The target is a 2TM domain-containing protein from Microbacteriaceae, with this sequence: MSDQELRDVAKKRLKKQAEFKRYLWTWLGVSVLCSAIWLITSPTEYFWPIWVIFGMGIGALFSGIEAYGKAPTVITDSDIDAEVEKLKGKK

The starting design is a minibinder of 94 residues: GPLFHLSYDERAEILIAALEIDVREFARFVEDVVNDEDDSPEIRRFKRAILRIAVLFEIIGYEEILRVFPFEDPRLRRRFERLIRRLYRLLRRL

Computed backbone of the complex, before any changes:
């Protein structure tokens, strides 16, 4: 891969990481909003906000996997270097 | 003070506006995940199956809001029902 292609891949990952963080904050905000509605309107009923929390949570899981590649753990410079070498070795 | 007194209709408008943003952001994320060009056909089918469940969860949650929230203005109730229909249309595309 050329240096420009490596920069383009890095830009994509950084954009996906930013989108993931924005989605996480939206998820937290909506979860709090729905929970507040439940508390004000129907605290004696089952906790129905769980449906919205889990629905957005599935989206957050996929978004997080795409933002960080392997697992949502630590990505080091050696992980990046190994991936670059892999791409160079594959045709 | 007097600024803390909101009518039920004003509360409903604020709620609907916030949930309109939620539906737009959720649909954008679902479509972005499903249309990832780097996915194999097998991964794409798996993502669609799981995201259908995510959309169903959102629909169930919004139906519960419709059941418990006291929409007194029928215009606002219909506006909220349109959000639920947008979620059903998203489900049909998956």
């Amino acid at each position: 891969m050329s240096d420009q292609e490596l920069r383009d891949v890095a830009k994509k990952r950084l954009k996906k990481q930013a989108e993931f963080k924005r989605y996480l904050w939206t998820w937290l905000g909506v979860s709090v909003l729905c929970s507040a509605i439940w508390l004000i309107t129907s605290p004696t009923e089952y906790f129905w906000p769980i449906w919205v929390i889990f629905g957005m949570g599935i989206g957050a899981l996929f978004s997080g996997i795409e933002a960080y590649g392997k697992a949502p753990t630590v990505i080091t410079d050696s992980d990046i270097d190994a991936e670059v070498e892999k791409l160079k070795g594959k045709k | 003070g007097p600024l803390f007194h909101l009518s039920y209709d004003e509360r409903a408008e604020i709620l609907i506006a916030a949930l309109e943003i939620d539906v737009r952001e959720f649909a954008r994320f679902v479509e972005d995940v499903v249309n990832d060009e780097d996915d194999s056909p097998e991964i794409r089918r798996f993502k669609r199956a799981i995201l259908r469940i995510a959309v169903l969860f959102e629909i169930i949650g919004y139906e519960e809001i419709l059941r418990v929230f006291p929409f007194e203005d029928p215009r606002l109730r219909r506006r909220f029902e349109r959000l639920i229909r947008r979620l059903y249309r998203l489900l049909r595309r998956l």

The site is a largely helical, hydrophobic surface. It includes the target's Val30, Leu33 and Ile37 and a stretch from Trp48 to Phe62, where Gly55 and Gly59 lie among bulkier neighbours. Charged target residues, including Glu19, Arg22, Glu45 and Glu66, border it. The binder meets this surface with two helices and the loop between them, and every mutation below is in the binder. All structures and binding effects here are computed estimates that experiments would have to confirm.

## Glu58→Asp

Can you tell whether the Glu58→Asp mutant is predicted to bind the target less or more avidly than the starting design? Less avidly.

Glu58, in the binder's second helix, rests against the target's Val52 and hydrogen bonds to the backbone of its Met56. With aspartate, no reliable binding arrangement emerges. The charge is the same, so a side chain one carbon shorter may simply fail to reach that backbone.

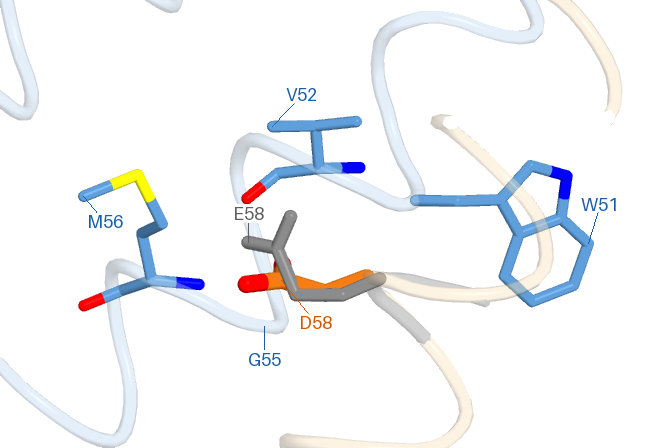
Glu58→Asp is shown with the old side chain gray, the new one orange, and target residues Trp51, Val52, Gly55 and Met56 blue. Only one of the repeated predictions is pictured each time, with dashes for its possible hydrogen bonds; the text counts only contacts that most of the models share.

## Ile53→Met

Would you judge that Ile53→Met damages binding? It doesn't; predicted binding is stable.

Ile53, in the second helix, only grazes the target's Ile58, and methionine finds no lasting contact. The position appears peripheral, and the starting design stays.

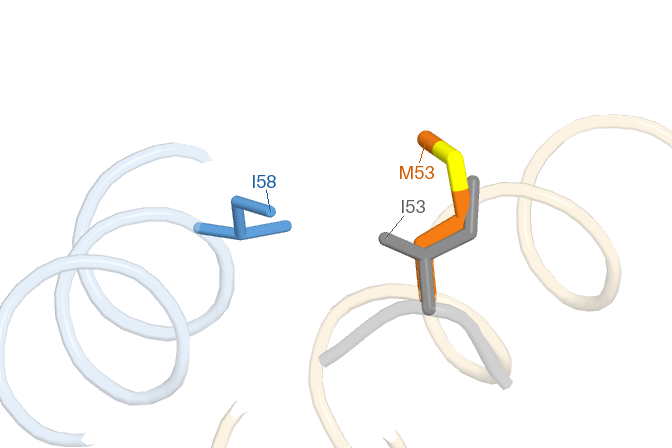
Ile53→Met is shown beside the target's Ile58.

## Glu25→Gln and Asp36→His

Is the mutant with Glu25→Gln and Asp36→His a poorer binder than the starting design? Yes, it is predicted to be poorer.

Glu25, in the first helix, forms a salt bridge with the target's Arg22, while Asp36, in the loop, lies near the like charge of the target's Glu66. The mutant cannot be placed on the target with confidence. Losing the bridge may outweigh any relief from repulsion, but the two effects cannot be separated.

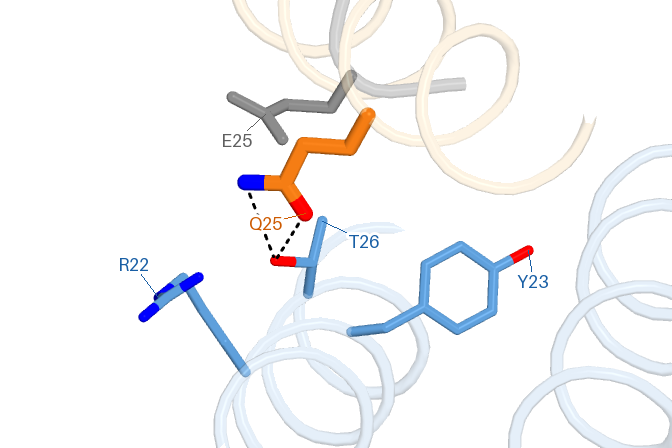
Glu25→Gln is shown with the target's Arg22, Tyr23 and Thr26.

## Glu64→Lys

Is it true that Glu64→Lys would leave binding unaffected? No, binding is expected to drop.

Glu64, in the second helix, sits near the target's Glu45, so reversing its charge looks attractive. But it also hydrogen bonds to the target's Tyr46 and lies against that ring and Trp48. Lysine cannot accept a hydrogen bond, which may be why the mutant has no well-defined fit.

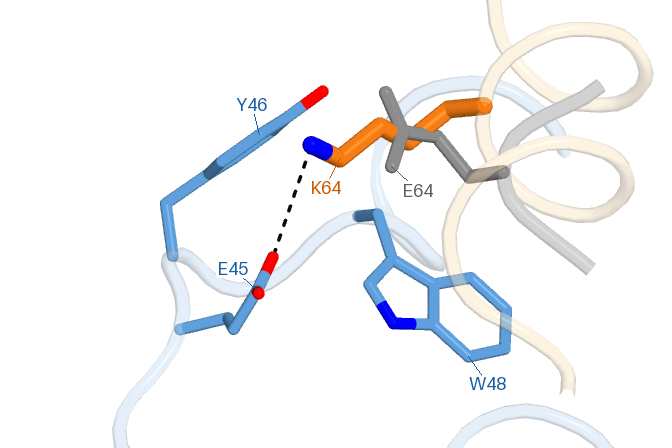
Glu64→Lys is shown with the target's Glu45, Tyr46 and Trp48.

## Leu51→Met and Glu64→Asp

Does the mutant with Leu51→Met and Glu64→Asp bind more tightly than the starting design? No; modelled binding is weaker.

Leu51, in the second helix, presses on the target's Phe62, and Glu64 engages the target's Tyr46 and Trp48. With a more flexible side chain at one position and a shorter one at the other, no convincing complex appears. Either mutation could be responsible.

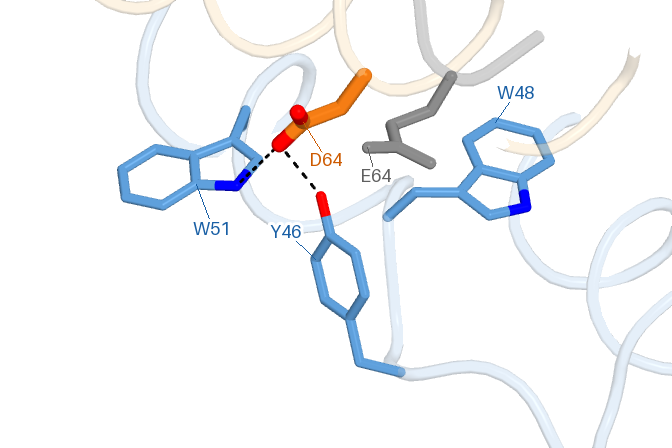
Glu64→Asp is shown with the target's Tyr46, Trp48 and Trp51.

## Asp22→Ala

Would you say the Asp22→Ala mutant binds less or more avidly than the starting design? Far more avidly, the prediction says.

Asp22, in the first helix, holds a charge against the target's hydrophobic Val30 and Met56. Alanine keeps the Val30 contact and probably avoids the cost of stripping water from a carboxylate. The binder's Leu19 also gains contact with the target's Leu33, and the binder's Phe29 with the target's Gly59. This mutant becomes the best design so far.

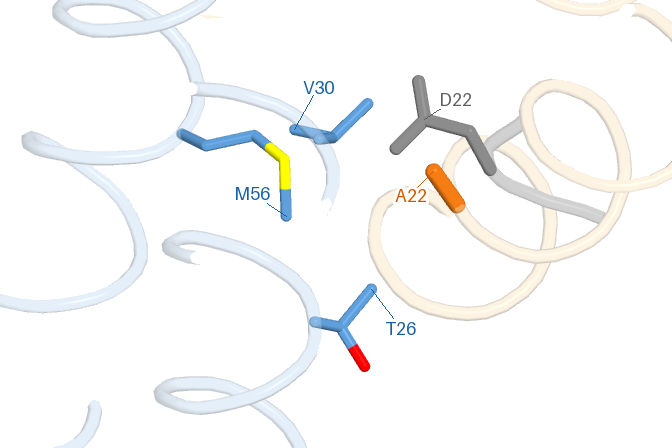
Asp22→Ala is shown with the target's Thr26, Val30 and Met56.

## Ile60→Arg

Does Ile60→Arg damage binding to the target? It doesn't; computed binding holds steady.

Ile60, in the second helix, leans on the target's Trp51. Arginine preserves that contact, plausibly through its hydrocarbon stem, and adds a hydrogen bond to the target's Tyr46. The extra bond brings no clear benefit, and the mutation is not kept.

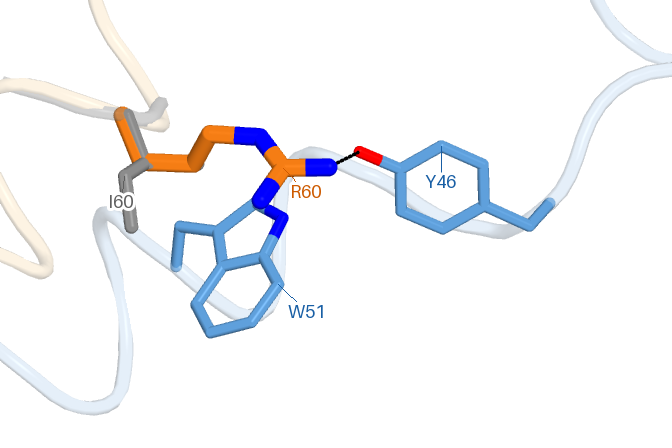
Ile60→Arg is shown with the target's Tyr46 and Trp51.

## Pro41→Glu and Ile50→His

Do Pro41→Glu and Ile50→His make a poorer binder than the best design so far? No, they are predicted to make a better one.

Position 41, at the start of the second helix, has no steady contact before or after. At position 50, histidine touches the target's Phe62 as isoleucine does. Favorable ring pairing or a change in the helix itself might help, but the contacts do not explain the gain or assign it. Both mutations are carried forward.

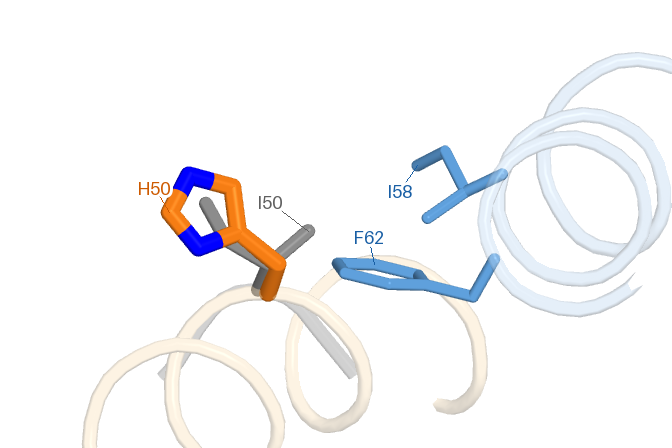
Ile50→His is shown with the target's Ile58 and Phe62.

## Glu64→Asp

Would Glu64→Asp alone leave the best design so far unaffected? No, predicted binding drops sharply.

Aspartate retains the hydrogen bond to the target's Tyr46, still touches Tyr46 and Trp48, and is no longer close to Glu45. However, the binder's Val68 loses the target's Thr41. The shorter side chain may keep its partners only by straining the nearby fit, though these modest changes hardly explain so large a loss.

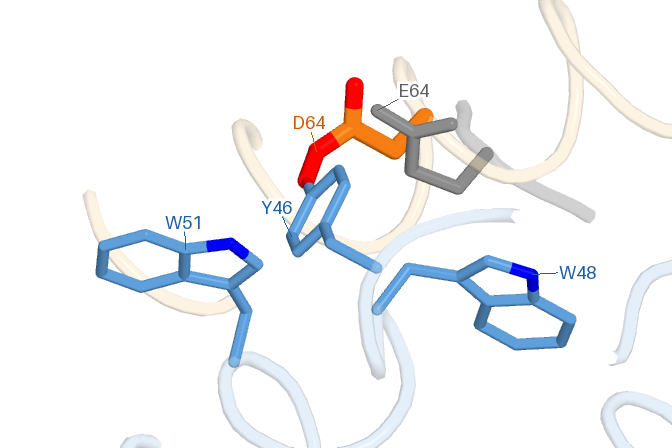
Glu64→Asp is shown beside the target's Tyr46, Trp48 and Trp51.

## Ile60→Phe

Does the Ile60→Phe mutant bind more tightly than the best design so far? No; computed binding is weaker.

Phenylalanine still meets the target's Trp51, but farther away the binder's Glu25 loses its packing against the target's Arg22. Since isoleucine and flexible arginine both suit position 60, the rigid ring may be nudging the binder out of alignment.

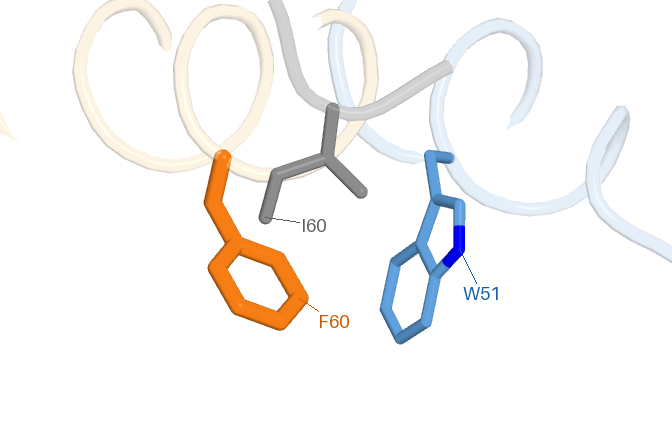
Ile60→Phe is shown beside the target's Trp51.

## Asp36→Glu

Do you expect the Asp36→Glu mutant to bind less or more avidly than the best design so far? About equally avidly, as modelled.

In this design the binder's Asp36 forms a salt bridge with the target's Lys16. Glutamate adds another to the target's Lys12 while remaining near its Glu66. Salt bridges at an interface's edge compete with water, which may explain the lack of gain. Asp36 stays.

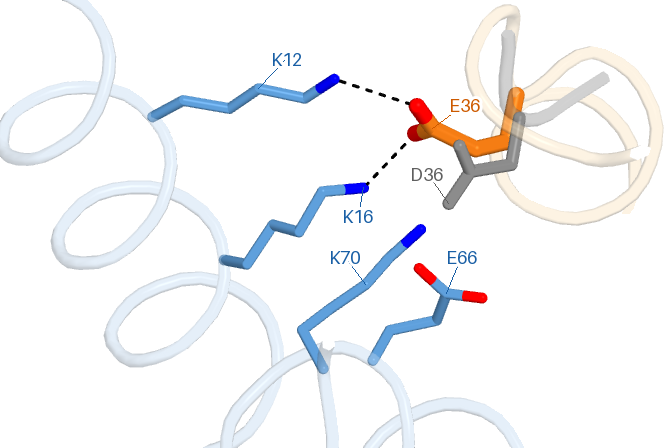
Asp36→Glu is shown with the target's Lys12, Lys16, Glu66 and Lys70.

## Phe57→Arg and Tyr62→Arg

Can you assess whether Phe57→Arg and Tyr62→Arg together damage binding? They do; predicted binding suffers greatly.

In the second helix, Phe57 nestles among the target's Trp51, Phe54, Gly55 and Ile58, and Tyr62 covers the target's Val52. Arg57 keeps only Ile58, and Arg62 scarcely reaches Val52. The binder shifts, trading several first-helix contacts for others. Two charges probably suit this hydrophobic patch poorly, although their shares of the loss are unknown.

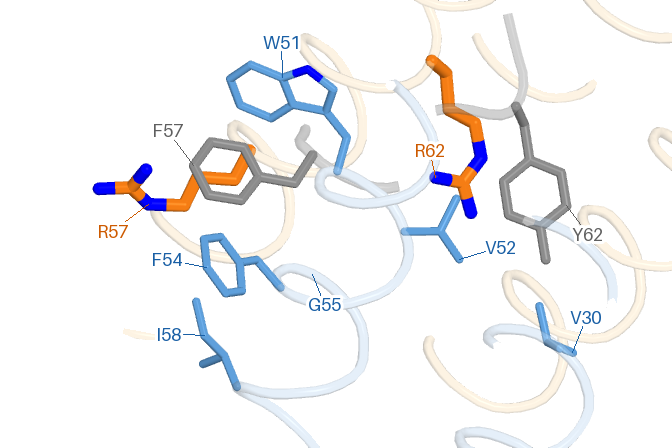
Phe57→Arg and Tyr62→Arg are shown with the target's Trp51, Val52, Phe54, Gly55 and Ile58.

## Phe29→Val

Is the Phe29→Val mutant a poorer binder than the best design so far? No, it is modelled as a better binder.

Phe29, in the first helix, lies against the target's Tyr23 and Ser63. Valine keeps Tyr23 and meets Gly59 in place of Ser63, while the binder's Arg28 gains packing against the target's Glu19. A smaller side chain plausibly lets the helix settle closer over the glycine. The mutation is kept.

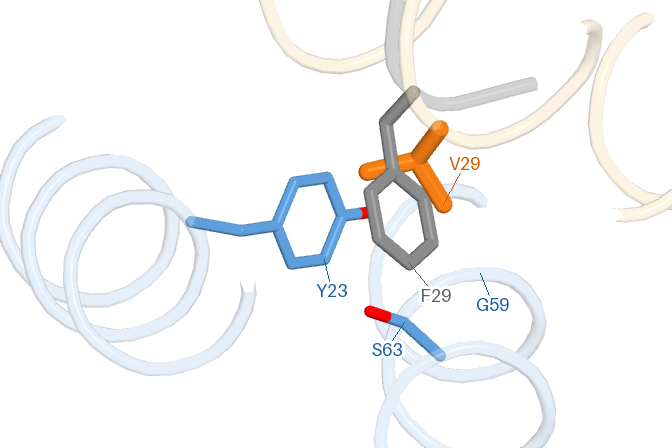
Phe29→Val is shown with the target's Tyr23, Gly59 and Ser63.

## Val33→Ile and Leu51→Met

Is it true that Val33→Ile with Leu51→Met would leave binding unaffected? No, it is predicted to fall steeply.

Val33 and Leu51 approach the target's Phe62 from the first and second helices. In the mutant the binder moves and both positions leave that ring: Ile33 meets the target's Glu19 and Tyr23, and Met51 also meets Tyr23. Both mutations preserve hydrophobic character, so shape seems to matter here.

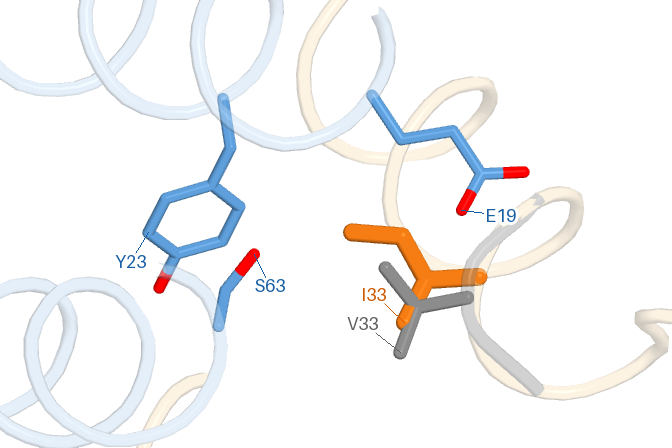
Val33→Ile is shown with the target's Glu19, Tyr23 and Ser63, with the old binder laid onto the new pose.

## Phe46→Ile and Ala54→Leu

Do Phe46→Ile and Ala54→Leu give tighter binding than the best design so far? No; modelled binding is far weaker.

Both lie in the second helix. Phe46 touches the target's Phe62, a contact isoleucine loses. Ala54 fits against the target's Gly55 and Ile58, whereas leucine meets Ile58 and Phe62. The binder shifts, its Lys47 and His50 leave Phe62, and its Phe57 leaves Ile58. Leucine may wedge the helices apart, though losing the ring at position 46 could also contribute.

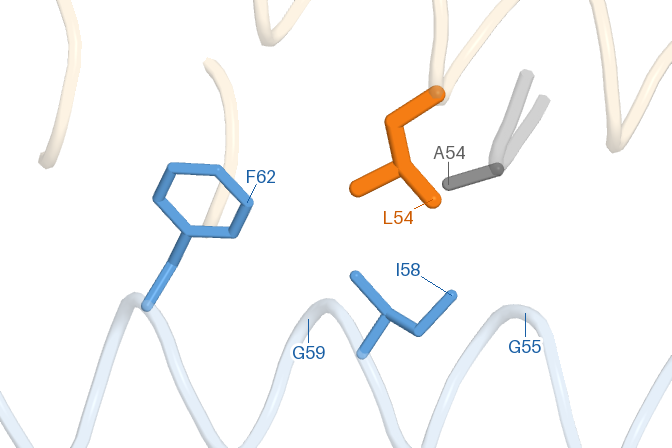
Ala54→Leu is shown with the target's Gly55, Ile58, Gly59 and Phe62.

## Leu51→Arg

Will the Leu51→Arg mutant bind less or more avidly than the best design so far? Far less avidly, by prediction.

Leu51 belongs to the cluster around the target's Phe62, and with arginine the binder finds no dependable placement. A long, charged side chain is probably hard to bury there.

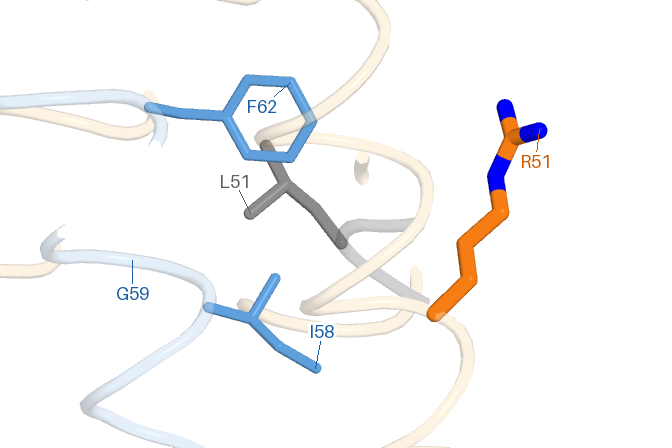
Leu51→Arg is shown with the target's Ile58, Gly59 and Phe62, with the mutant laid onto the earlier design's pose.

## Val68→Thr

Do you think Val68→Thr harms binding? It doesn't; computed binding is stable.

Val68, late in the second helix, touches the target's Thr41 and Trp48. Threonine keeps only Trp48, but its similar branched shape seems sufficient. Valine stays.

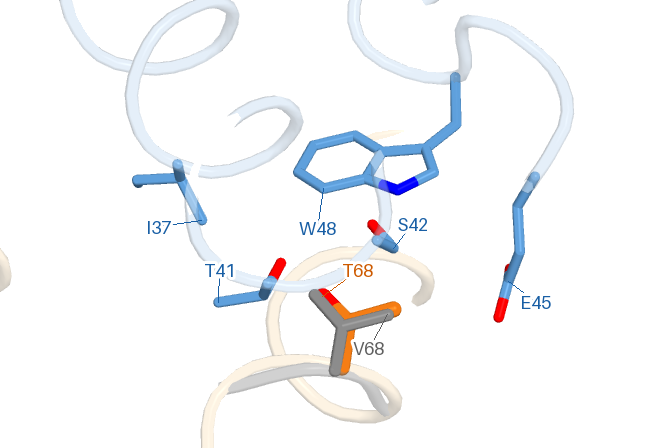
Val68→Thr is shown with the target's Ile37, Thr41, Ser42, Glu45 and Trp48.

## Val33→Ile

Is the mutant with only Val33→Ile a poorer binder than the best design so far? No, it is predicted to be equivalent.

Isoleucine rests on the target's Phe62 just as valine does, and is not adopted. This suggests that the loss seen when it accompanies Leu51→Met comes from the methionine or from the combination.

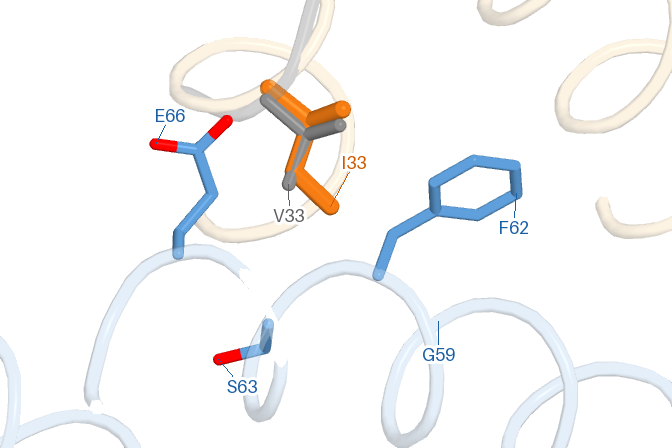
Val33→Ile is shown with the target's Gly59, Phe62, Ser63 and Glu66.

## Leu15→Val

Does the Leu15→Val mutant bind more tightly than the best design so far? No, predicted binding is essentially unchanged.

Leu15, in the first helix, spans the target's Leu33 and Ile37. The shorter valine reaches only Leu33, so the Ile37 contact appears dispensable. Leucine stays.

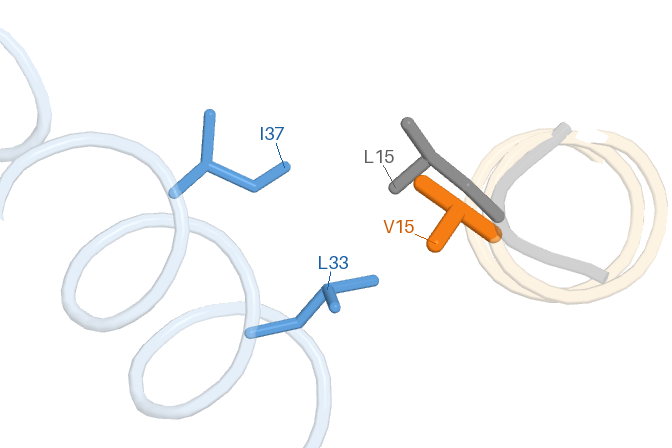
Leu15→Val is shown with the target's Leu33 and Ile37.

## What the predictions favor

The best design overall carries Asp22→Ala, Phe29→Val, Pro41→Glu and Ile50→His, and is predicted to bind far better than the starting design.

Its sequence is: GPLFHLSYDERAEILIAALEIAVREFARVVEDVVNDEDDSEEIRRFKRAHLRIAVLFEIIGYEEILRVFPFEDPRLRRRFERLIRRLYRLLRRL

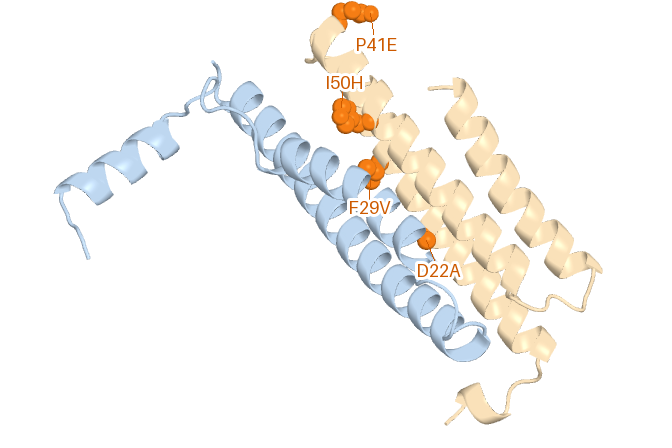
The whole final complex is shown with the target pale blue, the binder pale orange, and the side chains that differ from the start as orange spheres.

On the binder's first helix, the predictions favor compact, nonpolar side chains: alanine at 22 against the target's Val30, and valine at 29 against its Tyr23 and Gly59. Around the target's Phe62, they favor a cluster of the binder's Val33, Phe46, Lys47, His50 and Leu51. Isoleucine also serves at 33, while His50 is supported only together with Glu41.

Further along the second helix, they favor keeping a small Ala54 opposite the target's Gly55 and aromatic Phe57 and Tyr62 on the hydrophobic patch, though this evidence comes from paired mutations. Binder positions 58 and 64 appear to need the full reach of glutamate, which hydrogen bonds to the target's Met56 backbone and Tyr46 respectively.

The predictions argue against shortening either glutamate, reversing the charge at 64, placing phenylalanine at 60, or putting charge against hydrophobic surface at 22, 51 or the pair 57 and 62. Binder positions 15, 36, 53 and 68 tolerate conservative mutations, but extra polar contacts at the edges bring no predicted gain. A close fit across the hydrophobic middle appears to matter most.